# Designing a minibinder against ribosomal protein uL22

The target was uL22, a protein of the large ribosomal subunit, from Gammaproteobacteria. Its binding site was mostly helical, with nonpolar side chains lying among acidic residues and lysines.

Target sequence: MIICASAKNIRMSGQKIVPVLNVIRNMHVEKAVDILTFSGKKSAFLIMKLLKSVISNAEHNNGIDIDNLFVYRTYVTNGSSLKRFKVRAKGRSNRMLKRSCHIYIELKEKQ

Starting 91-residue minibinder: MSAEEIARKLARLRRAARRARGRVSARLVARIYRVWRRSAASGGPEARELRKALFRLLLVALDIAISTPEGQIKLRELLAQEDDDDDDDDD

The two are predicted to dock like this:
């Protein structure tokens, strides 16, 4: 059984998020939380909030034992890019829009 | 650590979390995390259930503490201090 959750419109580059997601892929949720907590990165804390939400969903809504949950899939998709008119209009050299992304986590129940 | 020791520490941590009334400090989170990490070596069904309860407490406390930039910064500082050993800070 697979439990899915997403965090949408995250104002952080997917490039900062993907490496953290790759590290926790295929790990038991307790191990994943350990890694995320110890890493201390802002992206790791963001992912941990999403992970906590999906673990809670799996346990409370689907009756799945935490001991049987592991991270099955993680991925990021591009979100809309917002025009950062103040950065571009004020002579800052950054002409690129600030990116946003959508983060997806899927937990699987081990049989 | 024994299942009895896990239970004692969990009870203390739960009381501390209740006193915080939803404003869990990064210091309390670090204490919960250290106890949880040390409990991983404990085996047996009794210890396993206690470790799950401790994990649930950790998740709730983390979610609260990392919701602010100040909490994130402080937690990183506290966890870096334990890079080799848990100093068992109590006050």
């Amino acid at each position: 059984m697979i439990i899915c959750a997403s965090a949408k419109n995250i104002r952080m580059s997917g490039q900062k998020i993907v490496p953290v997601l790759n590290v926790i892929r295929n790990m038991h949720v307790e191990k994943a939380v350990d890694i995320l907590t110890f890493s201390g990165k802002k992206s790791a804390f963001l992912i941990m909030k999403l992970l906590k939400s999906v673990i809670s969903n799996a346990e409370h809504n689907n009756g799945i034992d935490i001991d049987n949950l592991f991270v099955y899939r993680t991925y990021v998709t591009n979100g809309s890019s917002l025009k950062r008119f103040k950065v571009r209009a004020k002579g800052r050299s950054n002409r690129m829009l600030k990116r946003s992304c959508h983060i997806y986590i899927e937990l699987k129940e081990k049989q | 650590m024994s299942a009895e020791e896990i239970a004692r520490k969990l009870a203390r941590l739960r009381r501390a979390a209740r006193r915080a009334r939803g404003r869990v400090s990064a210091r309390l989170v670090a204490r919960i995390y250290r106890v949880w990490r040390r409990s991983a070596a404990s085996g047996g069904p009794e210890a396993r259930e206690l470790r799950k309860a401790l994990f649930r407490l950790l998740l709730v406390a983390l979610d609260i503490a990392i919701s602010t930039p100040e909490g994130q910064i402080k937690l990183r500082e506290l966890l870096a201090q334990e890079d080799d050993d848990d100093d068992d800070d109590d006050d």

Binder helix 3 supplied Phe55, Leu59, Leu62 and Ile66 to a surface that included target Val33, Phe45, Met48 and Ile55, with further contacts from binder helices 2 and 4. Each design was made from the parent sequence, meaning the best one so far, and compared with it. All structures were computed, so every binding effect here is a prediction and not a measurement.

## Design 1

With Leu59 to Glu, Leu62 to Phe and Leu79 to Met, the binder's predicted grip on the target was far looser than before. In the parent, Leu59 lay against target Val33, Lys52 and Ile55, Leu62 met target Met48, and Leu79 on helix 4 touched target Thr37. The variant could not be placed reliably. Burying a charge at position 59 was a plausible cause, though the mutations were not tested separately.

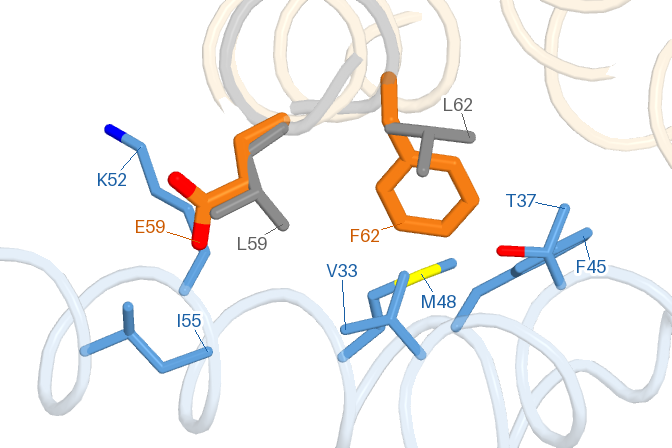
Leu59 to Glu and Leu62 to Phe overlaid on the parent's pose near target Val33, Met48 and Ile55, with old side chains gray, new ones orange and target residues blue. In every panel, a dashed line is a polar contact in that particular model; only those that persist from model to model count as bonds in the text.

## Design 2

Phe55 to Tyr, Arg56 to Phe and Ile66 to Ala appeared to impair predicted binding severely. Binder Phe55 had nestled among target Glu30, Val33, Ile55 and Ile66, and Arg56 had paired with target Glu59. The binder's own Ile66 had covered target Phe45 and Lys49. No dependable complex emerged, perhaps because a hydroxyl entered a largely nonpolar patch while a salt bridge and some packing were removed.

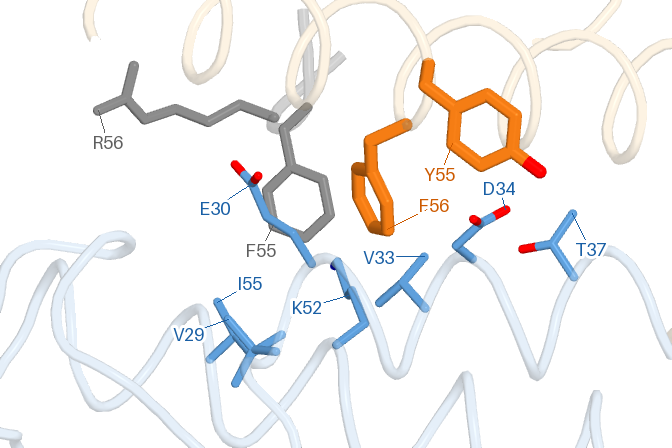
Phe55 to Tyr and Arg56 to Phe overlaid on the parent's pose near target Glu30, Val33 and Ile55.

## Design 3

Introduced into the parent sequence, Tyr33 to Ser, Asp63 to Glu and Ile66 to Tyr produced a large loss in predicted binding. Tyr33 on helix 2 had hydrogen-bonded to target Asp34 and leaned on target Thr37, while Asp63 had formed salt bridges with target Lys49 and Lys52. The new binding mode was uncertain. Serine may have been too short to replace the ring, and tyrosine may have crowded target Phe45.

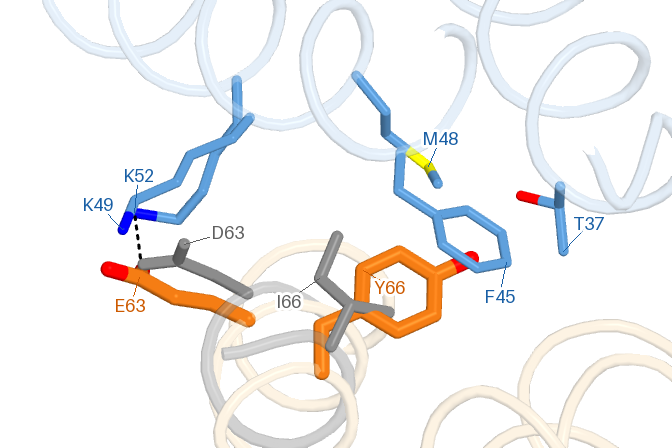
Asp63 to Glu and Ile66 to Tyr beside target Phe45, Lys49 and Lys52.

## Design 4

Against the target, the variant with Val29 to Thr, Tyr33 to Trp and Phe55 to Leu was predicted to perform worse than the parent sequence. Binder position 29 made no lasting contact in either form. Trp33 kept the hydrogen bond to target Asp34, but Leu55 fell short of target Ile55 and Ile66, suggesting that it underfilled the patch. Binder Ser67 also lost its hydrogen bond to target Lys49.

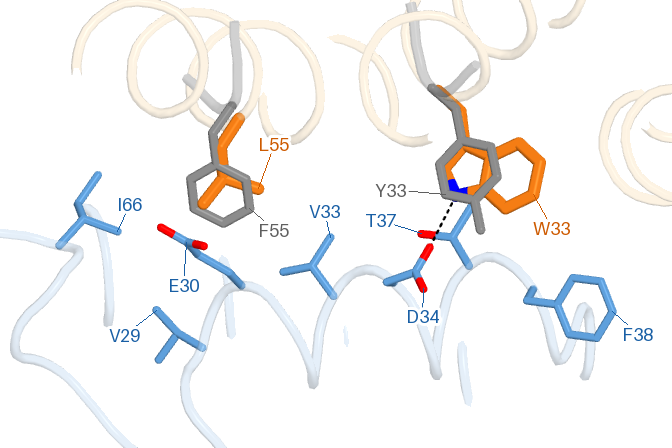
Phe55 to Leu and Tyr33 to Trp with target Val33, Asp34, Phe38 and Ile66.

## Design 5

After Lys52 to Tyr, Phe55 to Tyr and Asp63 to Trp, the modeled grip was much weaker. Binder Lys52 had paired with Asp65 and Asp67 in a target loop, and Asp63 with target lysines. Neutral rings cannot form such salt bridges, which may have contributed, but the variant's placement was too uncertain to assign contacts.

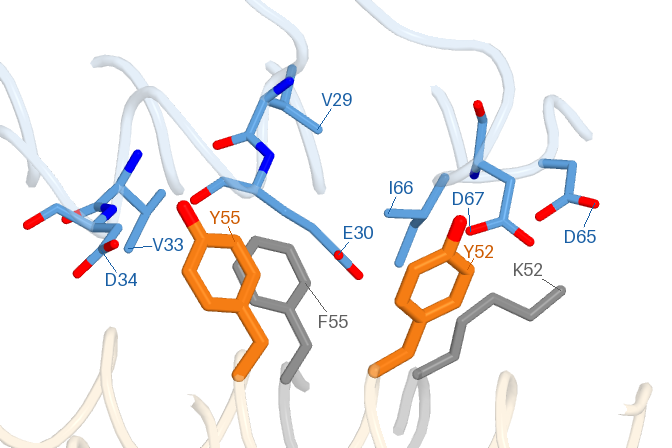
Phe55 to Tyr and Lys52 to Tyr overlaid on the parent's pose near target Val33, Asp65 and Asp67.

## Design 6

Ile66 to Val, Arg76 to Ser and Leu79 to Phe appeared to impair computed binding. Each kept its partners: Val66 touched target Phe45 and Lys49, Ser76 hydrogen-bonded to the backbone of target Gly40, and Phe79 met target Thr37. However, packing against Gly40 disappeared, as did hydrogen bonds from binder Asp63 and Ser67 to target Lys49. These small losses may have added up.

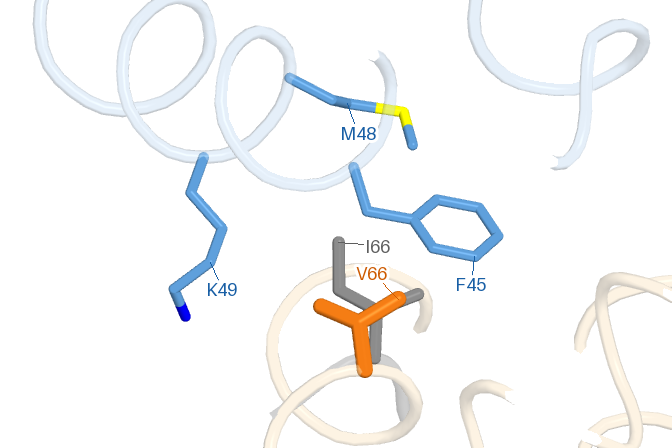
Ile66 to Val beside target Phe45, Met48 and Lys49.

## Design 7

In the parent sequence, Arg56 to Lys, Arg76 to Gln and Leu79 to Lys produced a predicted loss in binding. Lys56 preserved the salt bridge to target Glu59. Gln76 only grazed target Gly40 and Lys42, and position 79 shifted from target Thr37 to Phe38. Weaker anchoring of helix 4 was one possible explanation, alongside a lost backbone hydrogen bond between binder Asp63 and target Lys49.

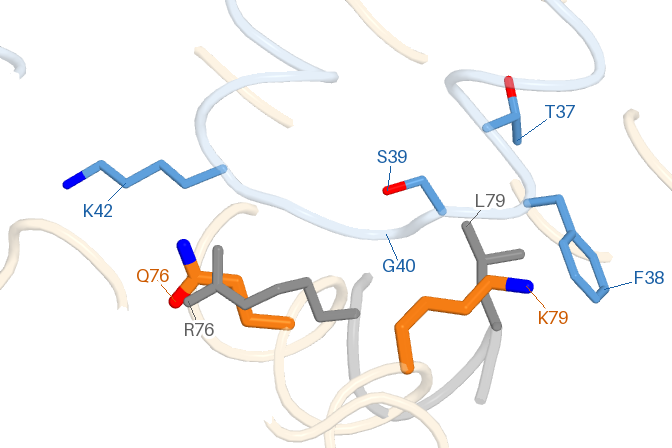
Arg76 to Gln and Leu79 to Lys near target Thr37, Phe38 and Gly40, with the parent overlaid on the new pose.

## Design 8

The variant with Leu59 to Asp, Ile66 to Tyr and Leu75 to Met was predicted to perform far worse than the parent sequence. Binder Ile66 and Leu75 had both rested on target Phe45, and no trustworthy arrangement was found for the variant. As in design 1, an acid replaced the leucine facing target Val33 and Ile55, where shedding water from a charge would probably be costly.

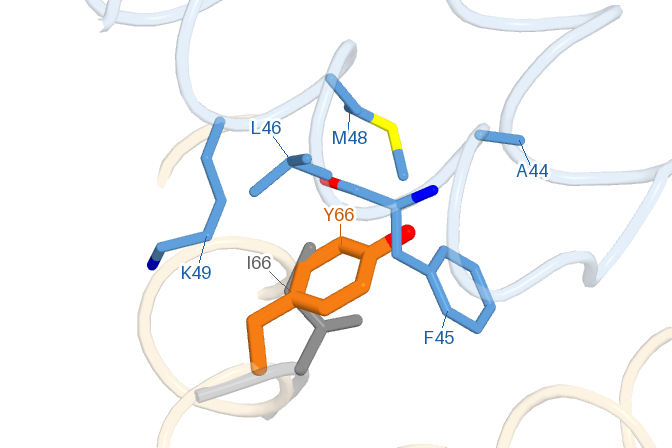
Ile66 to Tyr overlaid on the parent's pose near target Phe45, Met48 and Lys49.

## Design 9

With Phe55 to Tyr, Leu59 to Met and Leu62 to Ala, the expected grip was far looser. These positions on successive turns of helix 3 had together covered target Val33, Met48 and Ile55. An added hydroxyl, a more flexible chain and a cavity could each have spoiled that fit, but without a reliable complex the cause stayed open.

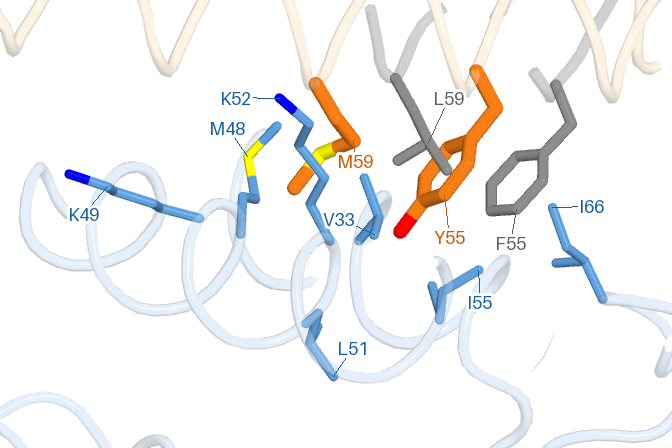
Phe55 to Tyr and Leu59 to Met with target Val33, Lys52 and Ile55.

## Design 10

Leu62 to Tyr, Ile66 to Thr and Lys74 to Arg appeared to improve predicted binding. Leu62 had reached only target Met48, whereas Tyr62 also spanned target Thr37 and Phe45. The smaller Thr66 still touched Phe45, and binder position 74 stayed out of the interface. The ring's broader coverage plausibly outweighed the loss of hydrogen bonds to target Lys49 and of binder Leu75's contact with Phe45. This design became the parent sequence.

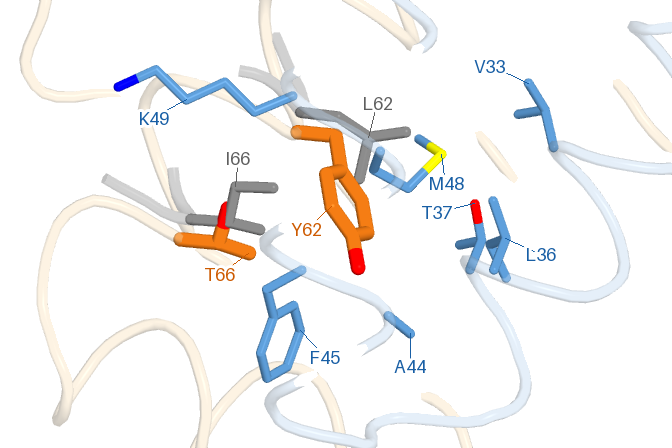
Leu62 to Tyr and Ile66 to Thr with target Thr37, Phe45 and Met48.

## Design 11

Introduced into the new parent, Arg14 to Gln, Asp63 to Glu and Pro69 to Glu produced essentially no net change in predicted binding. Glu63 retained the salt bridge to target Lys52, suggesting that either acid could serve. Position 14 on helix 1 remained unengaged. Glu69 added a salt bridge to target Lys42 without evident benefit, as often happens with solvent-exposed ion pairs.

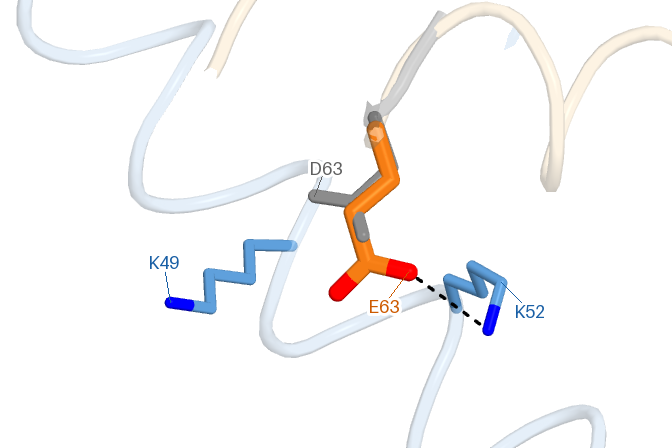
Asp63 to Glu beside target Lys49 and Lys52.

## Design 12

The variant with Tyr33 to Met, Lys52 to Arg and Leu79 to Arg was predicted to fare far worse than the parent sequence. Met33 packed broadly but lacked tyrosine's hydrogen bond to target Asp34. Arg52 still paired with target Asp65, Arg79 left target Thr37 for Phe38, and binder Arg48 lost touch with target Asp67. The missing hydrogen bond may have mattered, although the contacts did not clearly explain so large a drop.

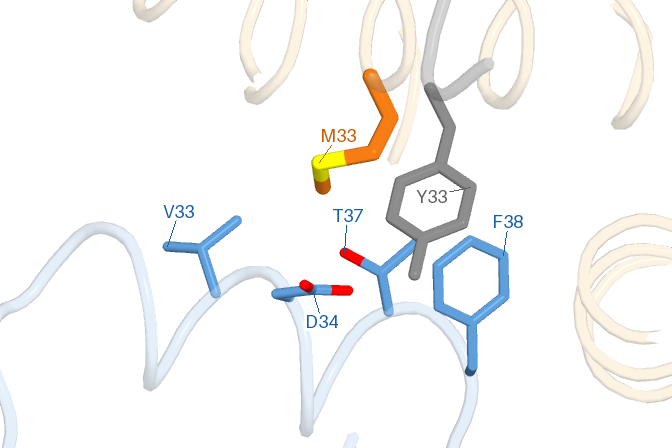
Tyr33 to Met with target Val33, Asp34, Thr37 and Phe38.

## Design 13

Leu58 to Ile, Asp63 to Ser and Glu82 to Phe left the modeled grip looser than before. Position 58 only brushed target Val33 either way, and Phe82, in a binder loop, gained a contact with target Phe38. Ser63 still touched target Lys52 but could not balance its charge, making the lost salt bridge the likeliest cause.

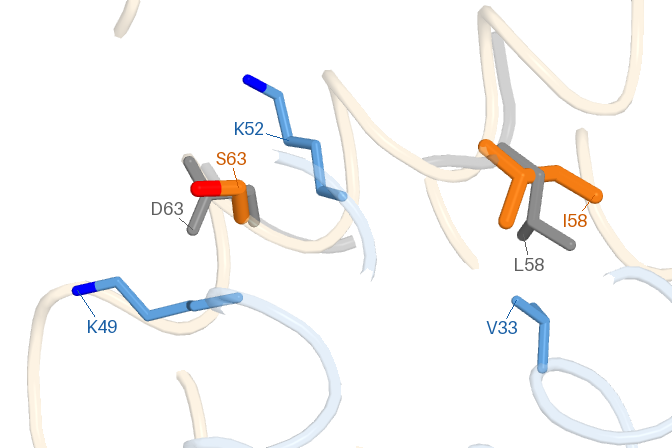
Asp63 to Ser and Leu58 to Ile with target Val33, Lys49 and Lys52.

## Design 14

Tyr33 to Ser, Tyr62 to Met and Thr66 to Met appeared to impair predicted binding greatly. Ser33 lost the hydrogen bond to target Asp34 and hardly reached the surface. Met62 gave up target Phe45, although Met66 kept that contact and binder Leu75 and Arg76 gained it. The new packing apparently could not replace the two tyrosines.

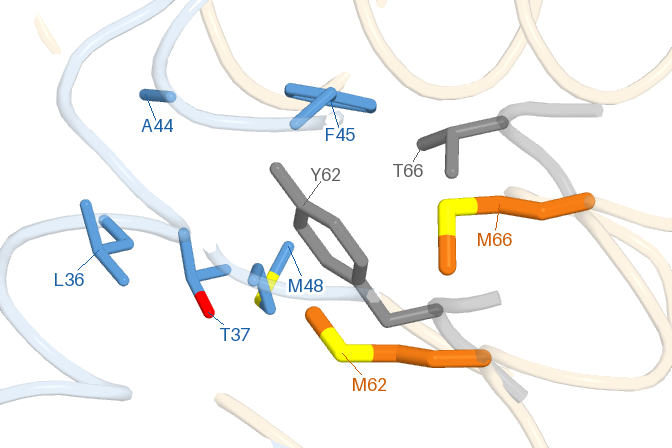
Tyr62 to Met and Thr66 to Met near target Thr37, Phe45 and Met48.

## Design 15

Added to the parent sequence, Arg51 to Ala, Leu58 to His and Pro69 to Glu produced a gain in predicted binding. Where Leu58 had only skimmed target Val33, His58 lay against target Thr37 and hydrogen-bonded to it, a natural pairing of imidazole and threonine. Neither position 51 nor 69 held a persistent contact. Target Glu30 also gained a hydrogen bond from binder Trp36 and a salt bridge from binder Arg48. His58 was a likely contributor, though it was not tested alone. All three mutations were carried forward.

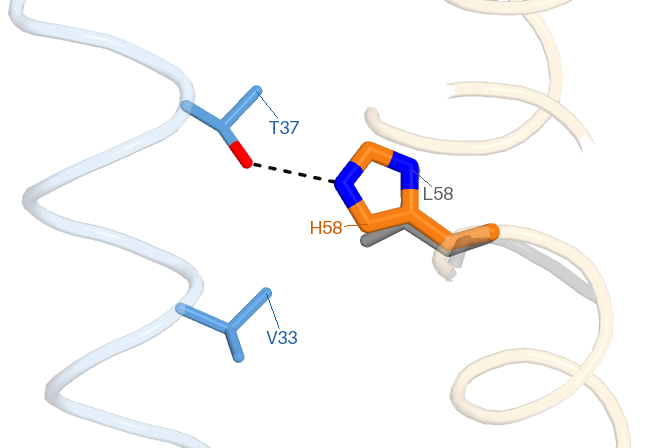
Leu58 to His beside target Val33 and Thr37.

## Design 16

Against the target, the variant with Trp36 to Tyr, Val60 to Glu and Tyr62 to Leu was predicted to perform far worse than the parent sequence. Tyr36 kept the hydrogen bond to target Glu30 but lost tryptophan's packing. Leu62 reached only target Met48, and binder His58 no longer hydrogen-bonded to target Thr37. A new salt bridge from Glu60 to target Lys52, which valine had merely touched, seemingly could not offset the reduced coverage.

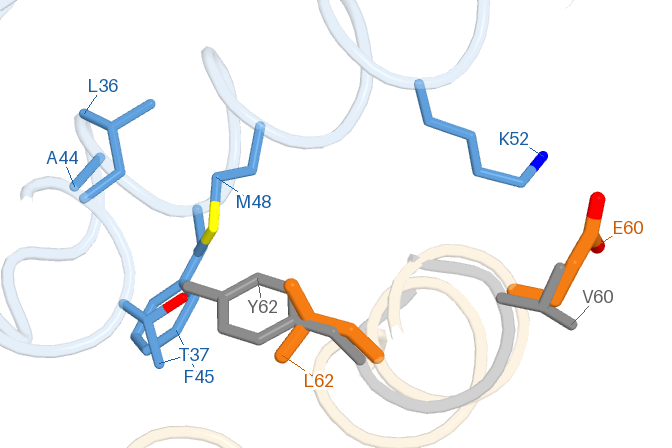
Tyr62 to Leu and Val60 to Glu with target Thr37, Phe45, Met48 and Lys52.

## What the target wants from a binder

Design 15 was predicted to be the best overall. It carried Arg51 to Ala, Leu58 to His, Leu62 to Tyr, Ile66 to Thr, Pro69 to Glu and Lys74 to Arg, and its interface was modeled with confidence.

Final sequence: MSAEEIARKLARLRRAARRARGRVSARLVARIYRVWRRSAASGGPEARELAKALFRLHLVAYDIATSTEEGQIRLRELLAQEDDDDDDDDD

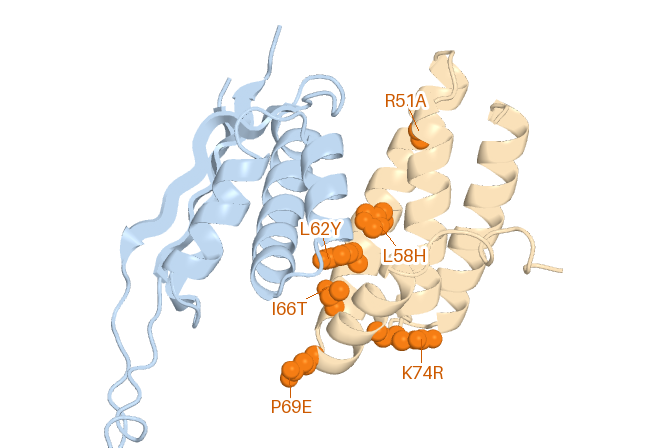
The final complex, with the target pale blue, the binder pale orange and side chains that differ from the start as orange spheres.

Because mutations came in groups, preferences at single positions remained inferences. The predictions favored a nonpolar center on binder helix 3, with Phe55 and Leu59 over target Val33 and Ile55. They also favored rings around it: Tyr62 across target Thr37, Phe45 and Met48, next to a compact Thr66, and Tyr33, Trp36 and His58 hydrogen-bonding to target Asp34, Glu30 and Thr37, respectively.

At the rim, the predictions favored complementary charges, with binder Arg37, Arg48, Lys52 and Arg56 facing target acids and an acid at position 63 facing target Lys49 and Lys52. They disfavored designs that put an acid at binder position 59, replaced Phe55 or Leu79, shrank the rings at 33, 36 or 62, or removed the charge at 63.